# Antibody Fv changes against a FlgD/Vpr Ig-like domain

Target, a FlgD/Vpr Ig-like domain-containing protein from Candidatus Marinimicrobia: MKIRHCCVIFNAAWSEGTDFITSINDEPDHILPIDHLVLRNYPNPFNPSTTLRYSLPEKSQVTLVIFDIRGNAIRTIKEGDLSSGWHEWLWDGRGESGQLVATGIYFARLQAGANSRVIKMVYLK

Starting Fv: VH: EVQLVESGGGLVQPKGSLKLSCATSGFTFSDYTMHWVRQAPGKDLEWVARILIKKYNYATYYAASVKDRITISRDDSQSMLYLEMNSLRSEDTAMYYCVRLNDYGAGDRFDFWGQGTTLTVSS VL: EIQMTQTTSSLSASLGDRVTISCRASQDVEDELNWYQQQPDGAVKLLIYYSFLLHSGVPSRFSGSGSGTDYSLTITNLEQEDIATYFCQQSFSSPWTFGGGTKLEIK

The two are predicted to dock like this:
Amino acid sequence: MKIRHCCVIFNAAWSEGTDFITSINDEPDHILPIDHLVLRNYPNPFNPSTTLRYSLPEKSQVTLVIFDIRGNAIRTIKEGDLSSGWHEWLWDGRGESGQLVATGIYFARLQAGANSRVIKMVYLK
Amino acid sequence: EVQLVESGGGLVQPKGSLKLSCATSGFTFSDYTMHWVRQAPGKDLEWVARILIKKYNYATYYAASVKDRITISRDDSQSMLYLEMNSLRSEDTAMYYCVRLNDYGAGDRFDFWGQGTTLTVSS
Amino acid sequence: EIQMTQTTSSLSASLGDRVTISCRASQDVEDELNWYQQQPDGAVKLLIYYSFLLHSGVPSRFSGSGSGTDYSLTITNLEQEDIATYFCQQSFSSPWTFGGGTKLEIK
Repeated sequence: MKIRHCCVIFNAAWSEGTDFITSINDEPDHILPIDHLVLRNYPNPFNPSTTLRYSLPEKSQVTLVIFDIRGNAIRTIKEGDLSSGWHEWLWDGRGESGQLVATGIYFARLQAGANSRVIKMVYLK
Repeated sequence: EVQLVESGGGLVQPKGSLKLSCATSGFTFSDYTMHWVRQAPGKDLEWVARILIKKYNYATYYAASVKDRITISRDDSQSMLYLEMNSLRSEDTAMYYCVRLNDYGAGDRFDFWGQGTTLTVSS
Repeated sequence: EIQMTQTTSSLSASLGDRVTISCRASQDVEDELNWYQQQPDGAVKLLIYYSFLLHSGVPSRFSGSGSGTDYSLTITNLEQEDIATYFCQQSFSSPWTFGGGTKLEIK
């Protein structure tokens, strides 16, 4: 499935957010607020590394967890309090023990305070 | 085994008050965000309220339809969930379910539901 | 808030049949979509979460699919115990909302 508008917007945000000649930051009055979490990974499918990028609409206590298809947590990252805006974390395809995971479907769960977002990721060796 | 048992329903007059209870067992109650969901006769299921765990200072959230008339609370030492309702209206007539949020793994879902308790507001 | 629509309110089928129940969201819910079974006595249990993941103890003849705004629950080899009302529910955006339900009857 091809992502038409999402990929274009995501790539712009991925490259480092808005970068206008006249403004480094967006004006608050002209920005539609993100009223929910955003979580994406790239590349997908991945081998063996993928970068998770996420947007926080407000300062939040963040935990990222990678789950396998059986629901087992295979990697946990506690980021603590993070500011609003975009953040990223590289997953090298390894579980807590340092072993590479098998080919298959994985889920990334972002927990930001009381809110969460989940995405499906595909590992293809 | 996980059990959720609601009680305290019954027939009440308009503008009256009622407190529903949910007794829980078979799991560590203090680890779970808890919700109330209701279903009026012949109507859709409607989320009513939730209360978070101690880690999040027991924060509470309410549906717009019931805000300012109800209070959700919990007692972790007794493994009890409560819903106190005031200024009751005929549209509050429903089956009320105590539900447990499972927020582990790939998605948030209500993995255990009580049997429900019926509240009838006479019109 | 996100509105969930199940256009089929009642469905009749024979034992052994395959049925599909549809659910449409008013906006993309990014696979954060659950399915519940409500028995005639009012008891509710989880069947499917995150669009396609089978809850523990649910028979494999239940399955979920879909993406974006369109989701489906499929039941194969219908059995008598499958007489129930089936609800979808989105967990993408607060407040979490339910579909109107599809009542399944065995003829």

The site combined strand residues (R40, F67, F107, R109, Q111 and S116 to K120) with loop residues (D68 to G71, A73, G113 and A114), placing aromatic rings among positive charges. Binder residues are labelled HC (heavy chain) or LC (light chain) and numbered sequentially along each chain; unlabelled residues are the target's.

Every structure and binding outcome here was computed, and none was measured. Each mutant was built on and compared with the baseline, the best design up to that point.

## LC Y50W/L53A

Consider LC Y50W/L53A, which was predicted to worsen binding greatly. In CDR-L2, LC Y50 had packed against F107 and V118, and LC L53 against F107. The mutant could not be placed reliably. A larger ring beside a shortened side chain may have spoiled the fit around F107.

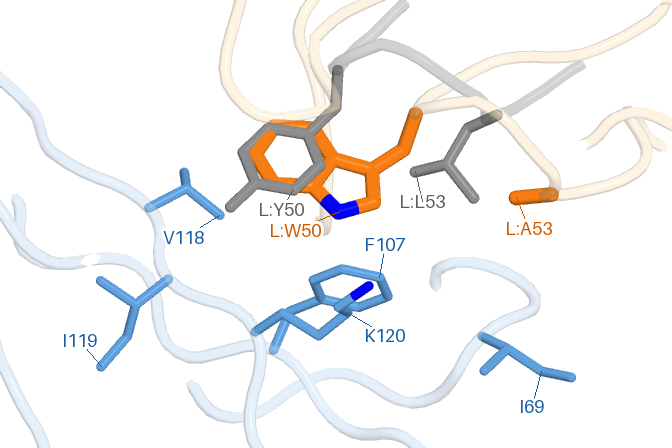
LC Y50W/L53A near F107, V118 and K120, with old side chains gray, new ones orange and target residues blue. The close-ups each come from a single predicted structure, whose polar contacts are dashed; some don't hold up in repeat predictions, and the text doesn't count them.

## LC F52W

Introducing LC F52W brought a decline in predicted binding. This CDR-L2 phenylalanine had rested on F107 and K120, whereas the tryptophan mutant had no dependable pose. Since both residues are aromatic, size or shape was probably the difficulty.

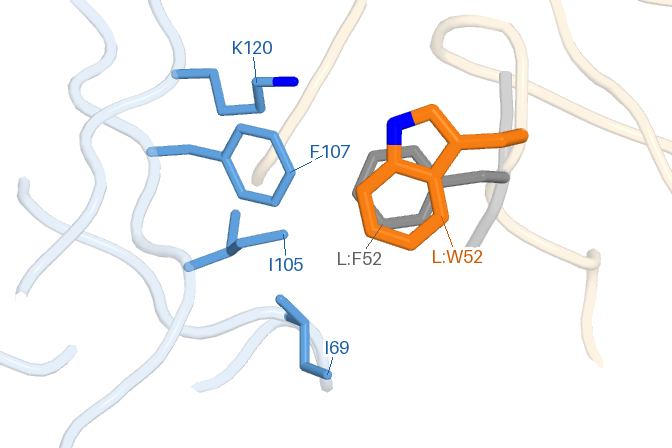
LC F52W with I69, F107 and K120.

## HC K55S

The modelled complex bearing HC K55S was likely tighter, and this mutant became the baseline. Neither residue at this CDR-H2 position touched the target steadily, so direct contacts did not explain the gain. Shedding positive charge may have helped against a basic site.

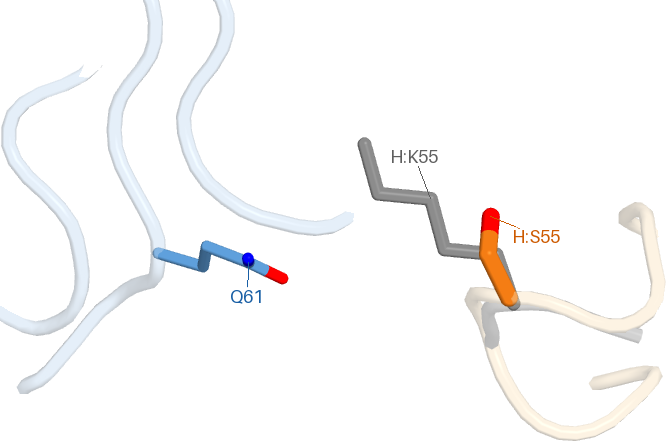
HC K55S with Q61.

## HC S55K/F110Y

The predicted affinity of HC S55K/F110Y sank far below the baseline. Neither position, in CDR-H2 and CDR-H3 respectively, made steady target contact before or after. Elsewhere, LC D31 gained a salt bridge to K120 and LC L53 packed on I69. However, hydrogen bonds disappeared from HC D108 to S116, and from LC E32 and LC Y50 to the V118 backbone, suggesting an indirect shift in fit.

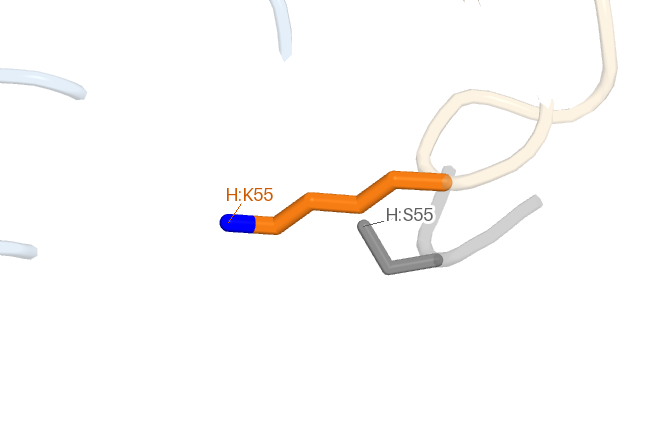
HC S55K, with no target residue close enough to draw.

## HC D108H

Judged against the baseline, HC D108H conferred greatly diminished predicted binding. The CDR-H3 aspartate had formed a salt bridge with R109 and a hydrogen bond with S116. Histidine lacks its negative charge, which may explain why no convincing pose emerged.

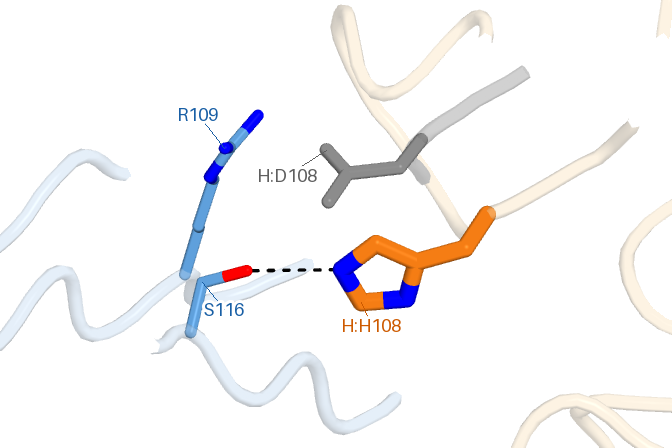
HC D108H with R109 and S116.

## HC L52V/D108T

Consider HC L52V/D108T, which also weakened computed binding sharply. The shorter valine in CDR-H2 lost the packing on A114, while threonine only grazed R109 and gave up both aspartate bonds. HC G107 gained a backbone hydrogen bond to R109, and LC D31 a salt bridge to K120. Against that, HC R109 sat near the like-charged target R109, and the light chain lost its V118 hydrogen bonds and the LC F52 packing on K120. The result again suggested a need for the acid, although valine may have contributed.

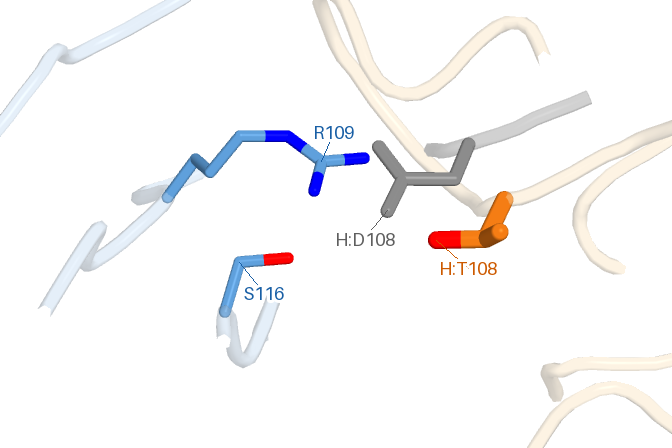
HC D108T with R109 and S116.

## HC Y56S

Introducing HC Y56S produced no real shift in predicted binding, and the baseline stayed. This CDR-H2 tyrosine had packed on G113 and hydrogen-bonded to its backbone, while serine made no lasting contact. That loop contact apparently added little.

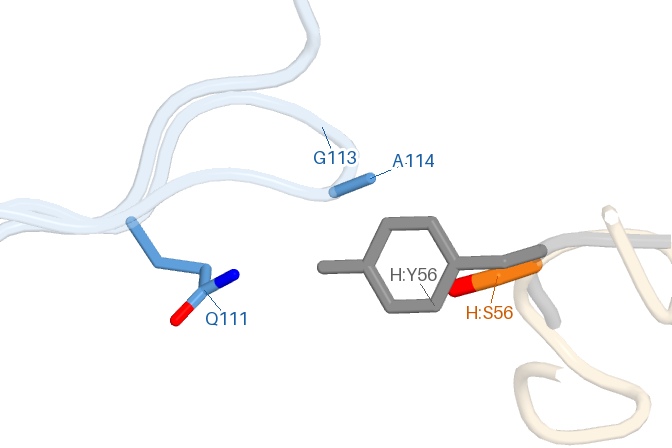
HC Y56S with Q111, G113 and A114.

## HC G105R and LC E30Q

With HC G105R and LC E30Q, the modelled complex was likely far looser. HC G105 in CDR-H3 had only brushed F67, R109 and V118 in this baseline, and LC E30 in CDR-L1 had formed a salt bridge with R40. The mutant's placement was uncertain. Adding a positive charge near R109 or removing R40's partner could each have hurt.

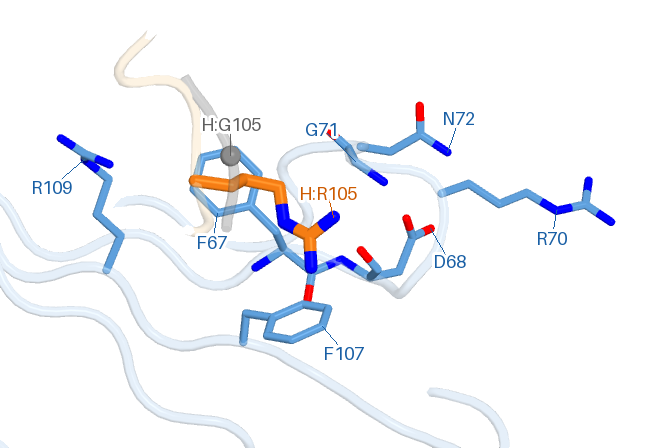
HC G105R, laid onto the baseline pose, with F67, R70, F107 and R109.

## HC D103I

The HC D103I mutant's predicted affinity fell far below the baseline, with no reliable pose. HC D103 in CDR-H3 had hydrogen-bonded to R109 through its backbone. Isoleucine retains those atoms, so lost charge or a loop disturbed by the branched side chain seemed the likelier cause.

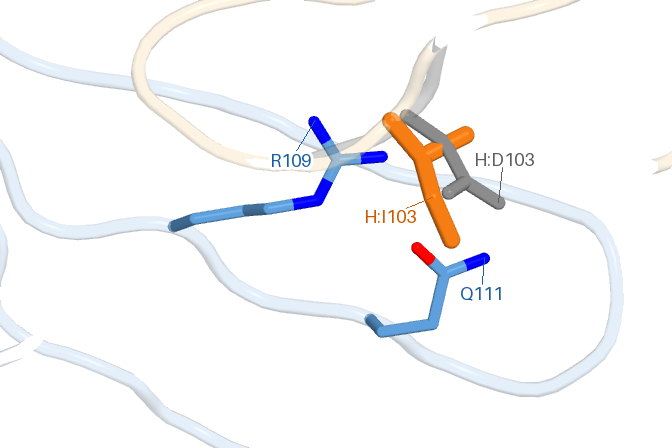
HC D103I, laid onto the baseline pose, with R109 and Q111.

## HC G105F/F110Y

Judged against the baseline, HC G105F/F110Y conferred improved predicted binding, and both changes were carried forward. Where glycine had made only glancing contact, HC F105 packed against F67, G71 and F107 and formed a backbone hydrogen bond to R109. HC Y110, like the phenylalanine before it, had no steady target contact. Filling space beside the target's rings was a plausible explanation, but neither change was tested alone.

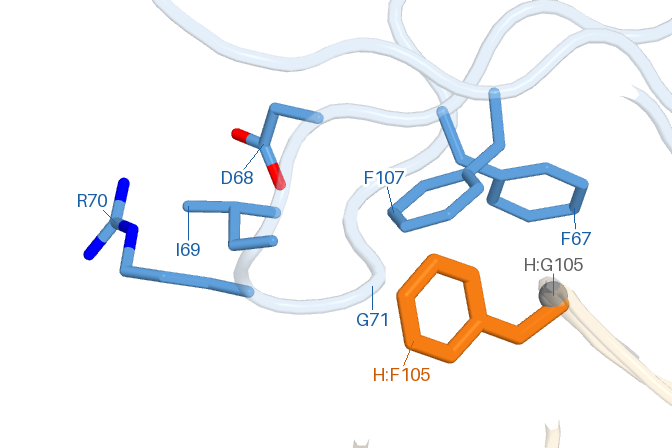
HC G105F with F67, G71 and F107.

## HC Y56Q/F105Q

Consider HC Y56Q/F105Q, which was predicted to worsen binding severely. It removed the ring on G113 and the ring against F67, G71 and F107, leaving no trustworthy pose. Because HC Y56 had earlier tolerated serine, suspicion fell mainly on placing polar glutamine in the aromatic patch.

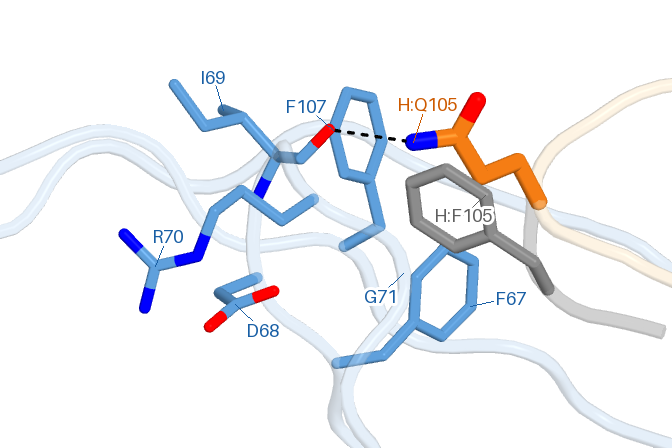
HC F105Q with F67, G71 and F107.

## HC S55K

Introducing HC S55K alone left predicted binding about the same, so serine was kept. Neither residue contacted the target steadily. HC Y56 gained packing on A114 and LC Y50 on K120, while hydrogen bonds from HC D108 to S116 and from LC E32 to the V118 backbone were lost. Serine's earlier advantage thus seemed to depend on the surrounding sequence, not simply on charge.

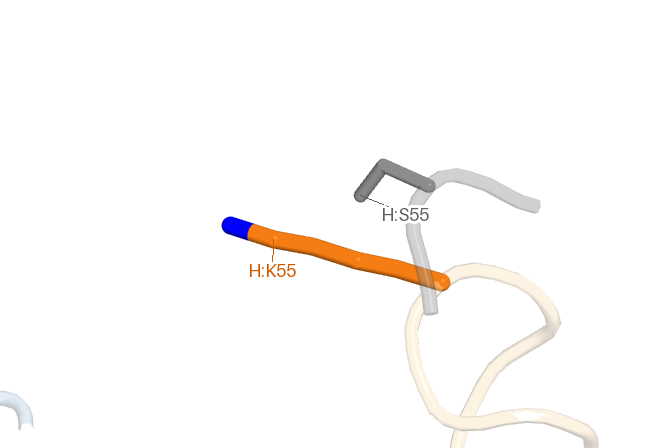
HC S55K, with no target residue near enough to be shown.

## LC L53R/F92L

The modelled complex bearing LC L53R/F92L was likely much looser. LC L53 had packed on F107, and LC F92 in CDR-L3 had lain against R117 and made a backbone hydrogen bond with it. The mutant could not be positioned with confidence. Arginine put charge on a nonpolar contact, while leucine removed a flat face suited to R117; either might have mattered.

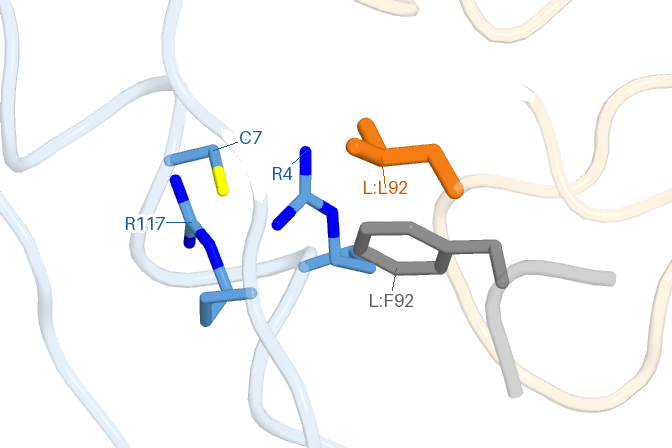
LC F92L with R4, C7 and R117.

## HC Y104R and LC L53K

With HC Y104R and LC L53K, predicted affinity dropped far below the baseline, and the pose was unresolved. HC Y104 in CDR-H3 had packed on F67, and LC L53 on F107. Both gave way to positive side chains, probably a poor match for this already basic surface.

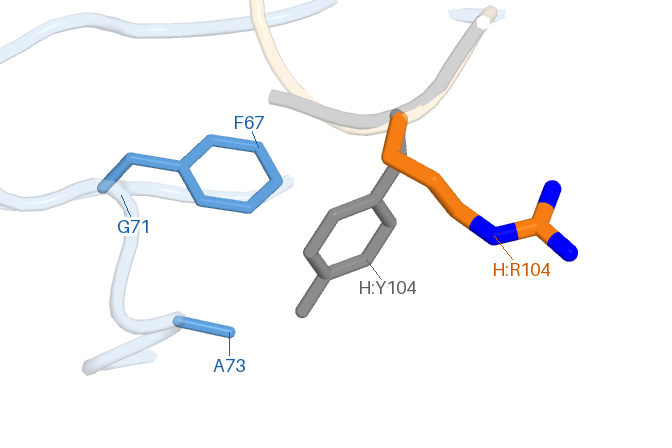
HC Y104R, laid onto the baseline pose, with F67, G71 and A73.

## HC L52R/G107K

Against the baseline, HC L52R/G107K conferred far weaker computed binding, without a credible pose. HC L52 had packed on A114, and HC G107 in CDR-H3 had lightly touched R109 and V118. Two long, positive side chains may have caused crowding, repulsion or both.

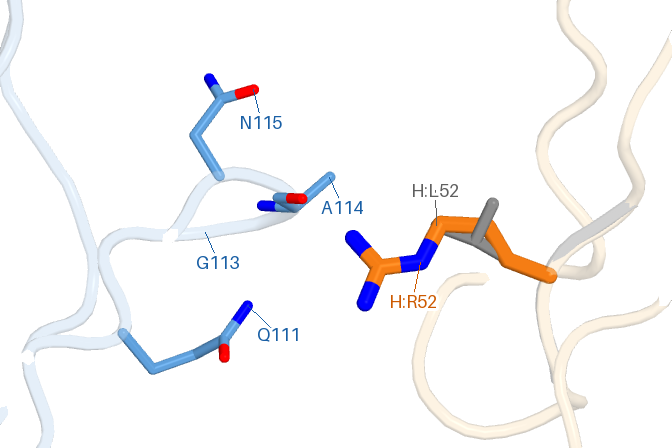
HC L52R, laid onto the baseline pose, with Q111, G113 and A114.

## HC D103N/Y104K

Consider HC D103N/Y104K, which greatly worsened predicted binding. Asparagine kept the backbone hydrogen bond to R109, but lysine hardly reached F67, where tyrosine had packed. HC Y56 gained contact with A114, and LC E32 lost its V118 backbone bond. Keeping the R109 bond was not enough, which suggested that the acid, the ring or both mattered.

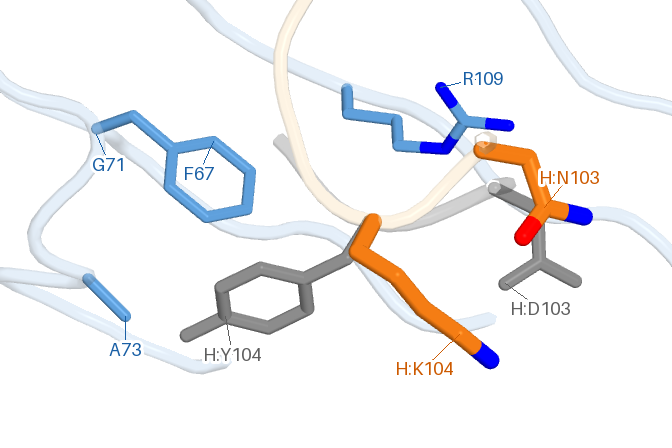
HC D103N/Y104K with F67, G71, A73 and R109.

## HC A106P and LC F92D

Introducing HC A106P with LC F92D brought a steep decline in predicted binding and no settled pose. HC A106 had packed on F107, and proline may have distorted CDR-H3. Aspartate could in principle pair with R117, but it removed the ring lying against that residue. The two effects were not separated.

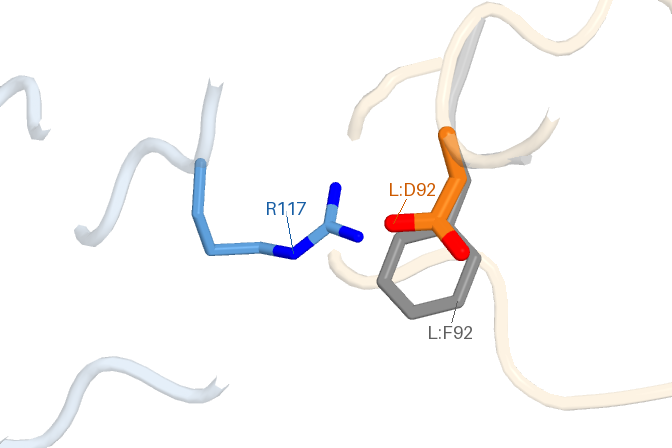
LC F92D, laid onto the baseline pose, with R117.

## The best design

The best design carried HC K55S/G105F/F110Y. It was predicted to bind far better than the starting Fv, with moderate confidence in the modelled interface.

Final Fv: VH: EVQLVESGGGLVQPKGSLKLSCATSGFTFSDYTMHWVRQAPGKDLEWVARILIKSYNYATYYAASVKDRITISRDDSQSMLYLEMNSLRSEDTAMYYCVRLNDYFAGDRYDFWGQGTTLTVSS VL: EIQMTQTTSSLSASLGDRVTISCRASQDVEDELNWYQQQPDGAVKLLIYYSFLLHSGVPSRFSGSGSGTDYSLTITNLEQEDIATYFCQQSFSSPWTFGGGTKLEIK

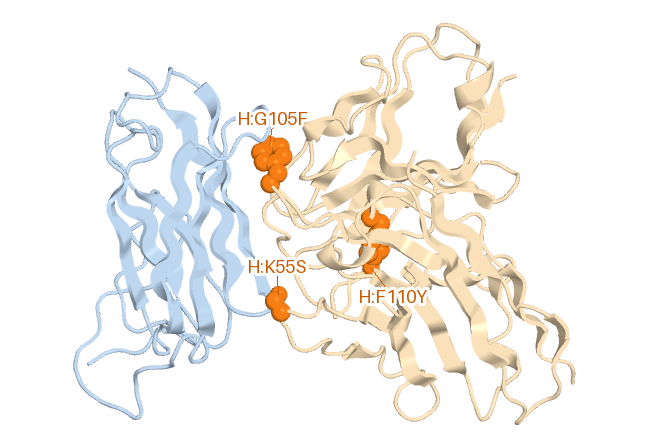
The whole final complex, with the target pale blue, the binder pale orange and side chains differing from the start as orange spheres.

## What the predictions favored

The predictions favored aromatic and nonpolar cover over F67 and F107, supplied by HC Y104, HC F105, HC A106, LC Y50, LC F52 and LC L53. Around it, acids met the target's arginines: HC D108 with R109, LC E30 with R40 and LC E32 with R117. LC F92 lay against R117, and LC E32 and LC Y50 hydrogen-bonded to the V118 backbone.

Single changes gave the clearest support for aspartate at HC 103 and HC 108, and for phenylalanine over tryptophan at LC 52. The HC Y56 ring appeared dispensable. Other preferences rested on paired changes or on contacts alone.

The predictions argued against removing interface acids, enlarging the CDR-L2 rings, replacing side chains in the aromatic patch with polar ones, and adding lysine or arginine where the binder touched this basic surface.